Substitutions in a nanobody modelled against the enamine deaminase RidA

The starting design is a 113-residue nanobody (VHH) placed against RidA from Micrococcales, a YjgF/YER057c/UK114 family enzyme that clears reactive enamine intermediates. All structures and binding outcomes described here come from prediction, and none has been measured experimentally.

Target sequence: MSAGVRRVPEESNGALSSSVTVIGETAYTTVIPLDAEGRLVEGITAQSEAVIDALEVDLAAVGAGLADIAHLTIYLRDLAEHRPAFNEVYARRFGDRVPVRCAVGVAELARPTMLVELTAIAAVPRG

Starting design: QVQLQESGGGLVQAGGSLRLSCAASGNIEEFNAMGWYRQAPGKEREFVAAISYVGLTAYADSVKGRFTISRDNAKNTVYLQMNSLKPEDTAVYYCASFSRRYWGQGTQVTVSS

Here is the predicted structure of the unmutated complex.
Amino acid sequence: MSAGVRRVPEESNGALSSSVTVIGETAYTTVIPLDAEGRLVEGITAQSEAVIDALEVDLAAVGAGLADIAHLTIYLRDLAEHRPAFNEVYARRFGDRVPVRCAVGVAELARPTMLVELTAIAAVPRG
Amino acid sequence: QVQLQESGGGLVQAGGSLRLSCAASGNIEEFNAMGWYRQAPGKEREFVAAISYVGLTAYADSVKGRFTISRDNAKNTVYLQMNSLKPEDTAVYYCASFSRRYWGQGTQVTVSS
């Protein structure tokens, strides 16, 4: 297999970012807290569930799951206020197979009520 | 343990439709992503579609616009509606629970020209 970047899906169809990219056996994805209709969910607990749901769906496209995440970067608005609720959801969803992670407070995210965004680096299971 | 049972496969002419079902039983977590992979003879298993508990979906490029994944959480069942089938869609289709990496035994789909 070439050392190039594989995109999943292959075409962005005008979007500014791919859903998932793969180099070799490593996948990359970034997620924001949308519901199934593409609307921004409200509140940190619901947004935490939504971004982790989105991670699962993106990773499934390359045969991976949450336990395959090697590194997770967590961007939170108002870090001190929102980190406890995010961590509660995170702990339940990841269980005992947690990635290396970094939680960072940010001044803004792409939409006015967006409180969390995640970026993940994951292993693609050989298959 | 989780058990996955696929149904709905069969023989169909190109341009036709099939609907696959996957019933899950056992201790299924409410937040599991579930979906479908397929494997044609002599090829690697390839991703088809996934759906989260709350309905977020992903599709392989080769099936977008033709296949629709859905789920009924009360029945722990995932469906794959396959329209405009092509001979290239011929494969054994496997249901999967991605959070636990469980697989069904597969159901054959054969699309004739």

Residues are numbered sequentially along each chain, not by an antibody numbering scheme. The nanobody lies along a helical stretch of the target in which acidic side chains alternate with small nonpolar ones. In CDR1, binder F31 rests on target R93 and binder A33 on target E56. In CDR2, binder V54 and L56 meet target D53, with L56 also reaching target A54. In CDR3, binder F98 covers target A60 and binder R101 forms a salt bridge with target D68.

The framework also takes part. Binder F47 lies against target A60 and A61, and binder Y37 hydrogen-bonds to the backbone of target A60 and G63. Binder D61 hydrogen-bonds to the backbone of target E10, although this brings their negative charges close.

Variant 1. The substitution examined is L56→F, in CDR2, and the prediction is a large reduction in binding. The leucine sits against target D53 and A54, whereas the phenylalanine variant cannot be placed reliably on the target. A rigid ring may be hard to accommodate in this starting arrangement, but there are no dependable new contacts to confirm that. The starting design is kept.

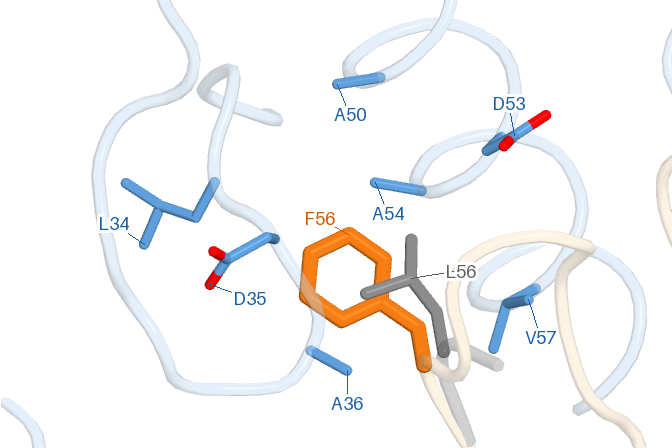
L56→F near target D53, A54 and V57, with the old side chain in gray, the new one in orange and target residues in blue. Each close-up shows one of several predicted models, with close polar atoms joined by dashes; the description keeps to bonds found in a majority of the models.

Variant 2. Against the best design so far, G55→A in CDR2 likely loses on binding. The glycine only grazes A36 in a target loop, and with alanine the position of the binder becomes uncertain. Glycine permits backbone angles that other residues disfavor, so even a methyl group may disturb this part of CDR2. The glycine stays.

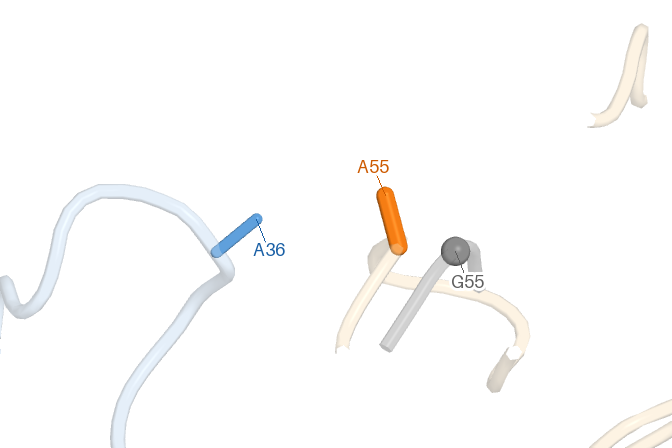
G55→A beside target A36.

Variant 3. The binder is modified through V54→I and L56→A, and its predicted affinity falls sharply. Both original CDR2 residues contact target D53, and L56 also covers target A54. One side chain grows while the other shrinks to a methyl group, and no trustworthy complex results. Lost coverage of the helix is a plausible cause, but the effects of the substitutions cannot be separated. Neither is kept.

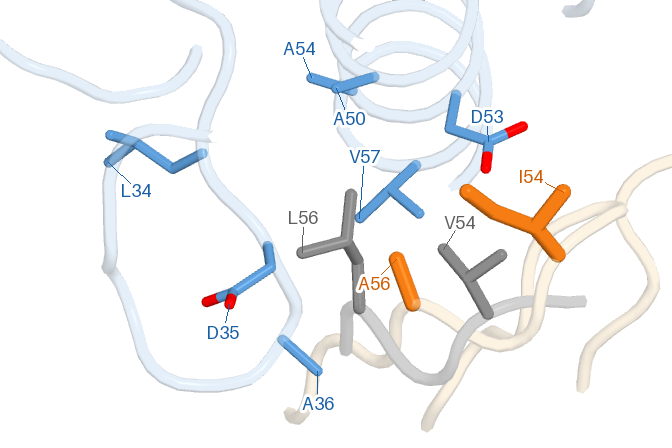
V54→I and L56→A, with target D53, A54 and the L34–A36 loop.

Variant 4. With A58→G as the substitution and the best design so far as the reference, the computed result is worse. This CDR2 alanine makes only marginal contact with target V57, and the glycine variant has no well-defined placement. So light a contact hardly explains the loss, though added backbone flexibility may contribute. The alanine stays.

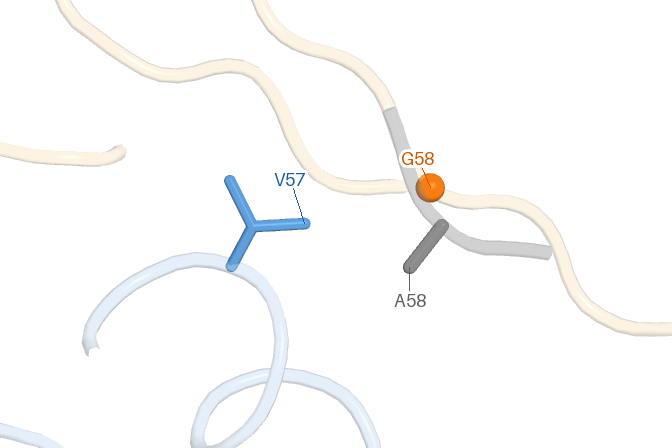
A58→G beside target V57.

Variant 5. The pair examined is F31→V in CDR1 and S52→N in CDR2, and the prediction is much weaker binding. Binder F31 lies against target R93, while binder S52 just brushes target D53 and V57. The variant's binding geometry is unresolved. Valine offers an arginine less surface than an aromatic ring does, and asparagine needs more room than serine, so either could be responsible. Both are discarded.

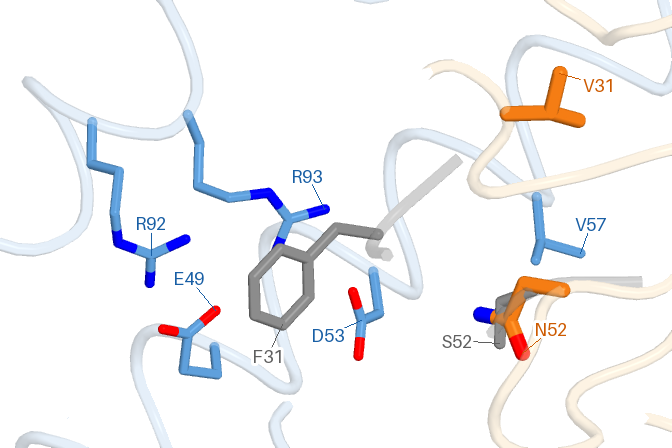
F31→V and S52→N, with target D53, V57 and R93.

Variant 6. Compared with the best design so far, A33→Q in CDR1 likely loses heavily on binding. The alanine sits directly against target E56, and the glutamine variant does not settle into a reliable complex. A long polar side chain may be poorly suited to a position so close to the helix. The substitution is dropped.

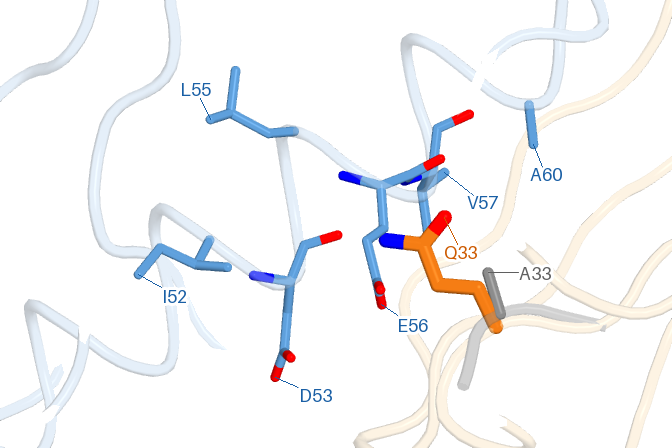
A33→Q laid onto the earlier design's pose, near target D53, E56, V57 and A60.

Variant 7. The binder receives F31→W in CDR1 and F98→I in CDR3, and its predicted affinity falls. The original phenylalanines cover target R93 and A60, respectively, and neither replacement can be located with confidence. Both new residues are still hydrophobic, which suggests that shape matters at one or both positions. Neither is carried forward.

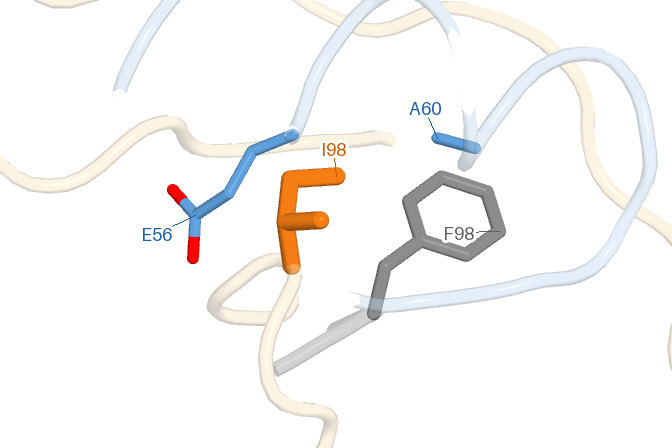
F98→I, with target E56 and A60.

Variant 8. For A33→D together with F98→N, the computed result is far worse than for the best design so far. Binder A33 contacts target E56 and binder F98 contacts target A60, but the variant yields no dependable arrangement. Aspartate would bring negative charge toward a glutamate, and asparagine would put a polar group over a nonpolar patch. Either could account for the loss, and the starting design still stands.

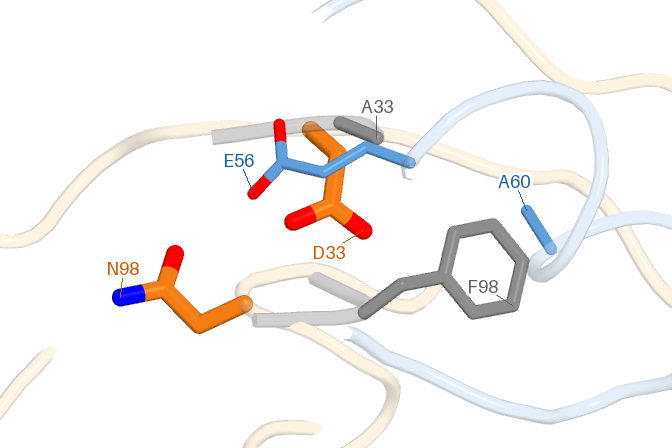
A33→D and F98→N laid onto the earlier design's pose, with target E56 and A60.

Variant 9. The substitution examined is A33→V, and the prediction is enhanced binding. Valine keeps the alanine's contact with target E56 and extends to target V57. A compact, branched, nonpolar side chain appears to fill this space in a way that the glutamine of variant 6 does not. The gain comes even though binder Y37 loses its hydrogen bonds to target A60 and G63 and no longer rests against G63. This variant becomes the best design so far.

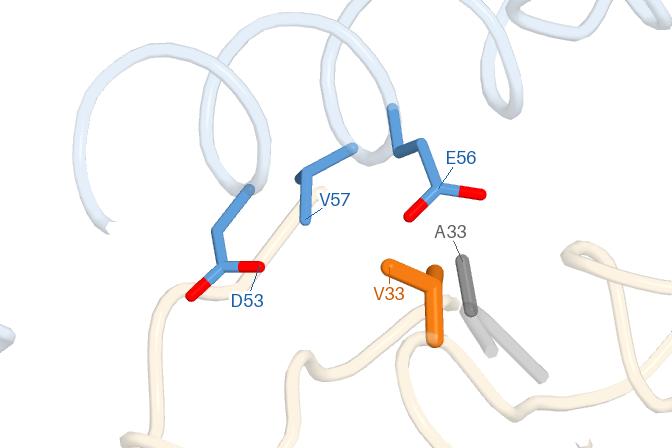
A33→V, with target D53, E56 and V57.

Variant 10. Against the best design so far, N32→R in CDR1 with Y53→R in CDR2 likely wins on binding. Binder N32 hydrogen-bonds to target D53 and E56. The arginine replacing it lies along target E49 and D53 and forms salt bridges with them, although it also approaches the positive charge of target R93. Binder position 53 has no persistent target contact as either residue, and binder L56 loses its contact with target D53. The contacts point to R32 as the source of the gain, but this pair does not isolate it. Both arginines are carried forward with V33.

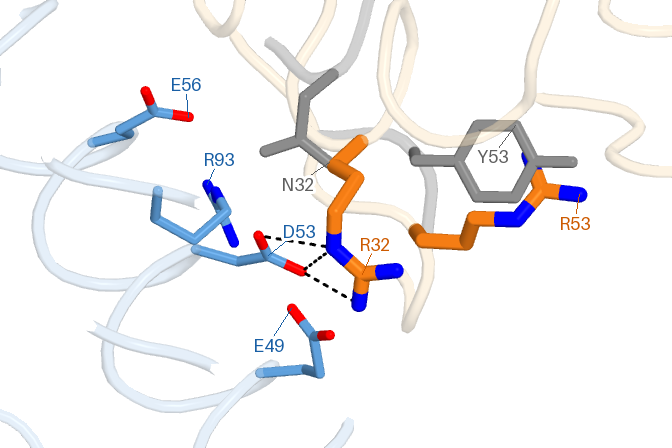
N32→R and Y53→R, with target E49, D53, E56 and R93.

Variant 11. The binder is altered by E29→D and R32→Y, both in CDR1, and its predicted affinity drops. Binder E29 forms a salt bridge with target R92, despite lying near the similarly charged target E49, whereas the shorter aspartate holds no steady contact. Tyrosine at position 32 leans on target R93 and gives up the salt bridges to target E49 and D53. Each substitution removes charge pairing, so both may contribute. Neither is kept.

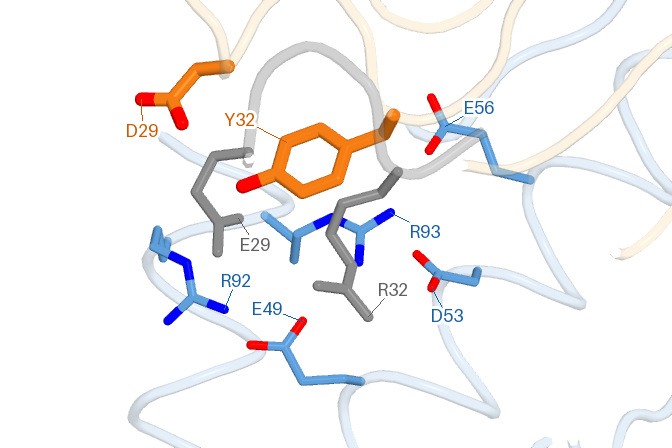
E29→D and R32→Y, with target E49, D53, R92 and R93.

Variant 12. With L56→F as the substitution and the best design so far as the reference, the computed result is better. The leucine now contacts only target A54, while the phenylalanine spreads across target A54, V57 and D58. Its broad ring appears well matched to this largely nonpolar stretch of helix. The same substitution fares badly in variant 1, so its value depends on the background: V33, R32 and R53 may together establish an arrangement in which the ring fits. F56 is carried forward.

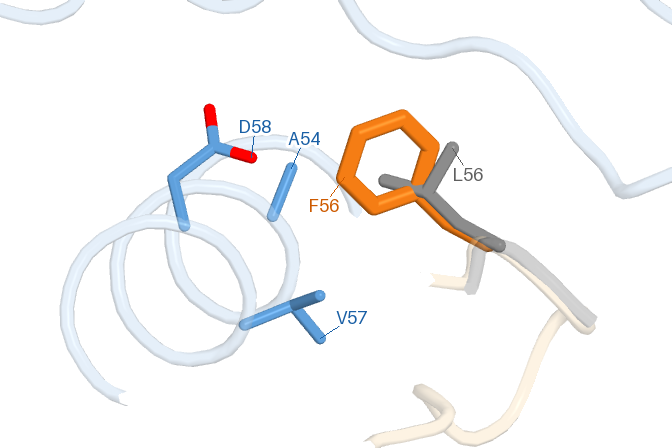
L56→F, with target A54, V57 and D58.

Variant 13. The substitution examined is R32→Y, on its own, and the prediction is a large reduction in binding. The arginine's salt bridges to target E49 and D53 disappear, and the tyrosine instead hydrogen-bonds to target R92 and rests on target R93. Elsewhere, binder E29 loses its salt bridge to target R92 and binder V54 leaves target D35. A new backbone hydrogen bond between binder S99 and target E56 does not make up the difference. This single substitution supports the inference that the positive charge of R32 anchors CDR1, and the arginine stays.

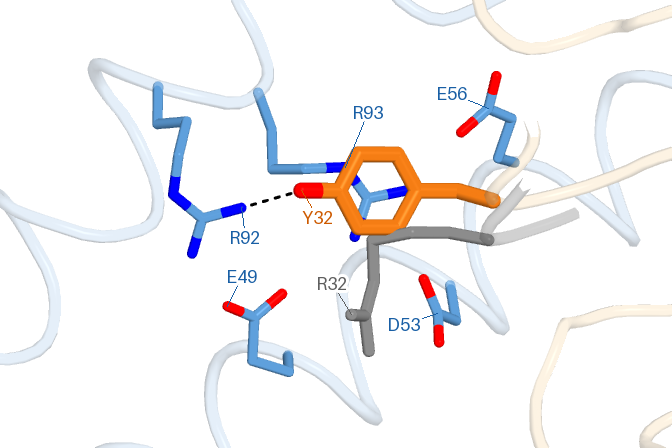
R32→Y, with target E49, D53, R92 and R93.

Variant 14. Set against the best design so far, A58→K likely loses on binding. The alanine lightly touches target V57 and A61, while the lysine lies against target D58 and A61 and forms a salt bridge with D58. Binder F56, however, loses its own contact with target D58. The new ion pair may not repay the disturbance to the neighboring ring. Since glycine also loses in variant 4, alanine seems about the appropriate size, and it is retained.

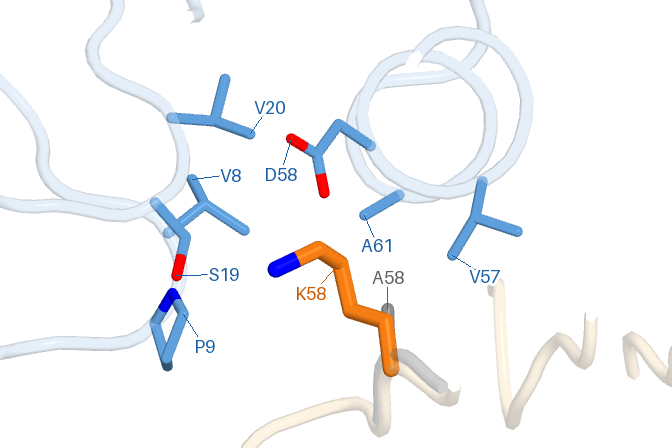
A58→K, with target V57, D58 and A61.

Variant 15. The binder is modified through A58→K and F98→T, and its predicted affinity falls steeply. The lysine again pairs with target D58, and here it also contacts target V57 and A61 and hydrogen-bonds to target S19. Threonine still touches target A60, and binder R100 gains a hydrogen bond to the backbone of target G63. In exchange, binder F56 leaves target D58, and binder V54 loses both its contact with target D35 and its backbone hydrogen bond with target A36. The loss exceeds that for lysine alone, suggesting that removing the F98 ring adds a cost in this setting. Both substitutions are discarded.

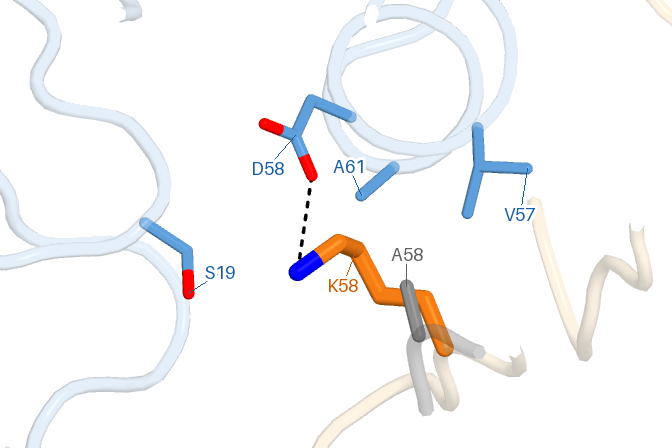
A58→K, with target S19, V57, D58 and A61.

Variant 16. For T57→M in CDR2, the computed result is about equivalent to that of the best design so far. Threonine and methionine both merely skim target V57. The longer side chain finds no additional surface, which is consistent with a position that contributes little to the interface. The threonine is kept.

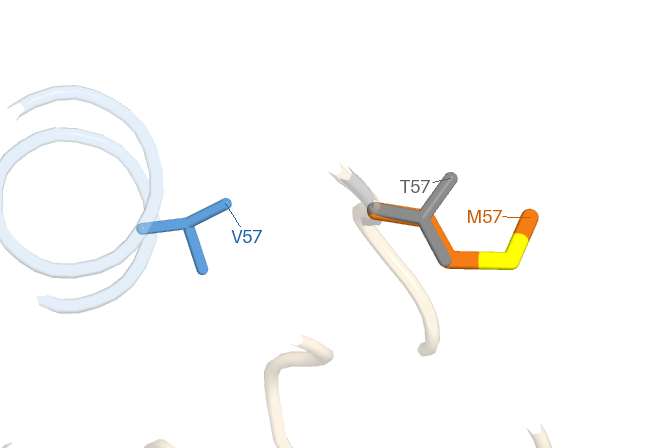
T57→M beside target V57.

Variant 17. The substitution examined is G55→W, and the prediction is greatly reduced binding. Despite its bulk, tryptophan has only the same glancing contact with target A36 as glycine. Its neighbors change more: binder V54 loses target D35 and the backbone hydrogen bond with target A36, and binder F56 trades target V57 for target L34. Together with the loss for alanine in variant 2, this suggests that CDR2 needs glycine here to hold its shape. The glycine stays.

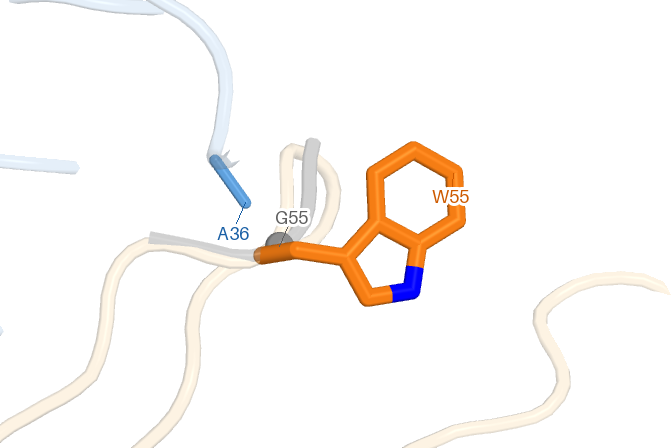
G55→W beside target A36.

The best design overall is variant 12, which carries N32→R, A33→V, Y53→R and L56→F. It is predicted to bind far better than the starting design, and its interface is modelled with confidence.

Final design: QVQLQESGGGLVQAGGSLRLSCAASGNIEEFRVMGWYRQAPGKEREFVAAISRVGFTAYADSVKGRFTISRDNAKNTVYLQMNSLKPEDTAVYYCASFSRRYWGQGTQVTVSS

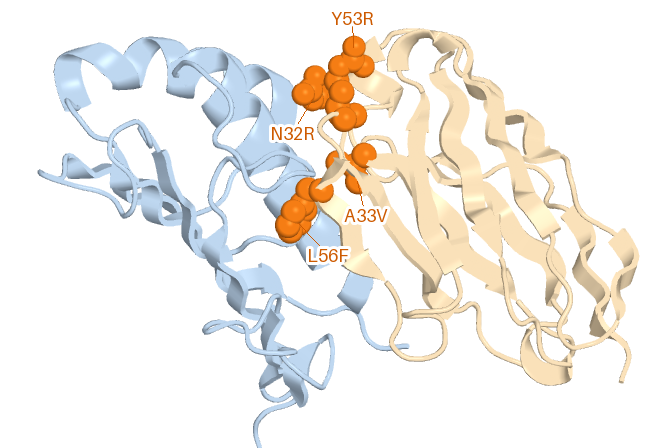
The whole final complex, with the target in pale blue, the binder in pale orange and the side chains that differ from the start as orange spheres.

On this target, the predictions favor a binder that pairs with the charges at one end of the helical site and covers the small nonpolar residues along the rest. In CDR1, they favor arginine at position 32, bridging target E49 and D53, and a compact nonpolar valine at position 33, against target D53, E56 and V57. Glutamate at binder position 29 reaches target R92, though it is never tested alone. With that CDR1 and R53 in place, phenylalanine is preferred at binder position 56, over target A54, V57 and D58.

The predictions also favor keeping binder V54 and G55, with V54 meeting the target loop at D35 and A36, and a small alanine at binder position 58. Binder F47 and F98 cover the target around A60, and every variant that replaces F98 fares worse, always alongside another substitution. Binder S99 and D61 add hydrogen bonds to target E56 and E10, while binder position 57 tolerates methionine without benefit. The changes to avoid, as modelled, are tyrosine at binder position 32, a long polar or probably an acidic residue at 33, added bulk at 55, and a lysine at 58 whose salt bridge comes at the expense of established CDR2 contacts.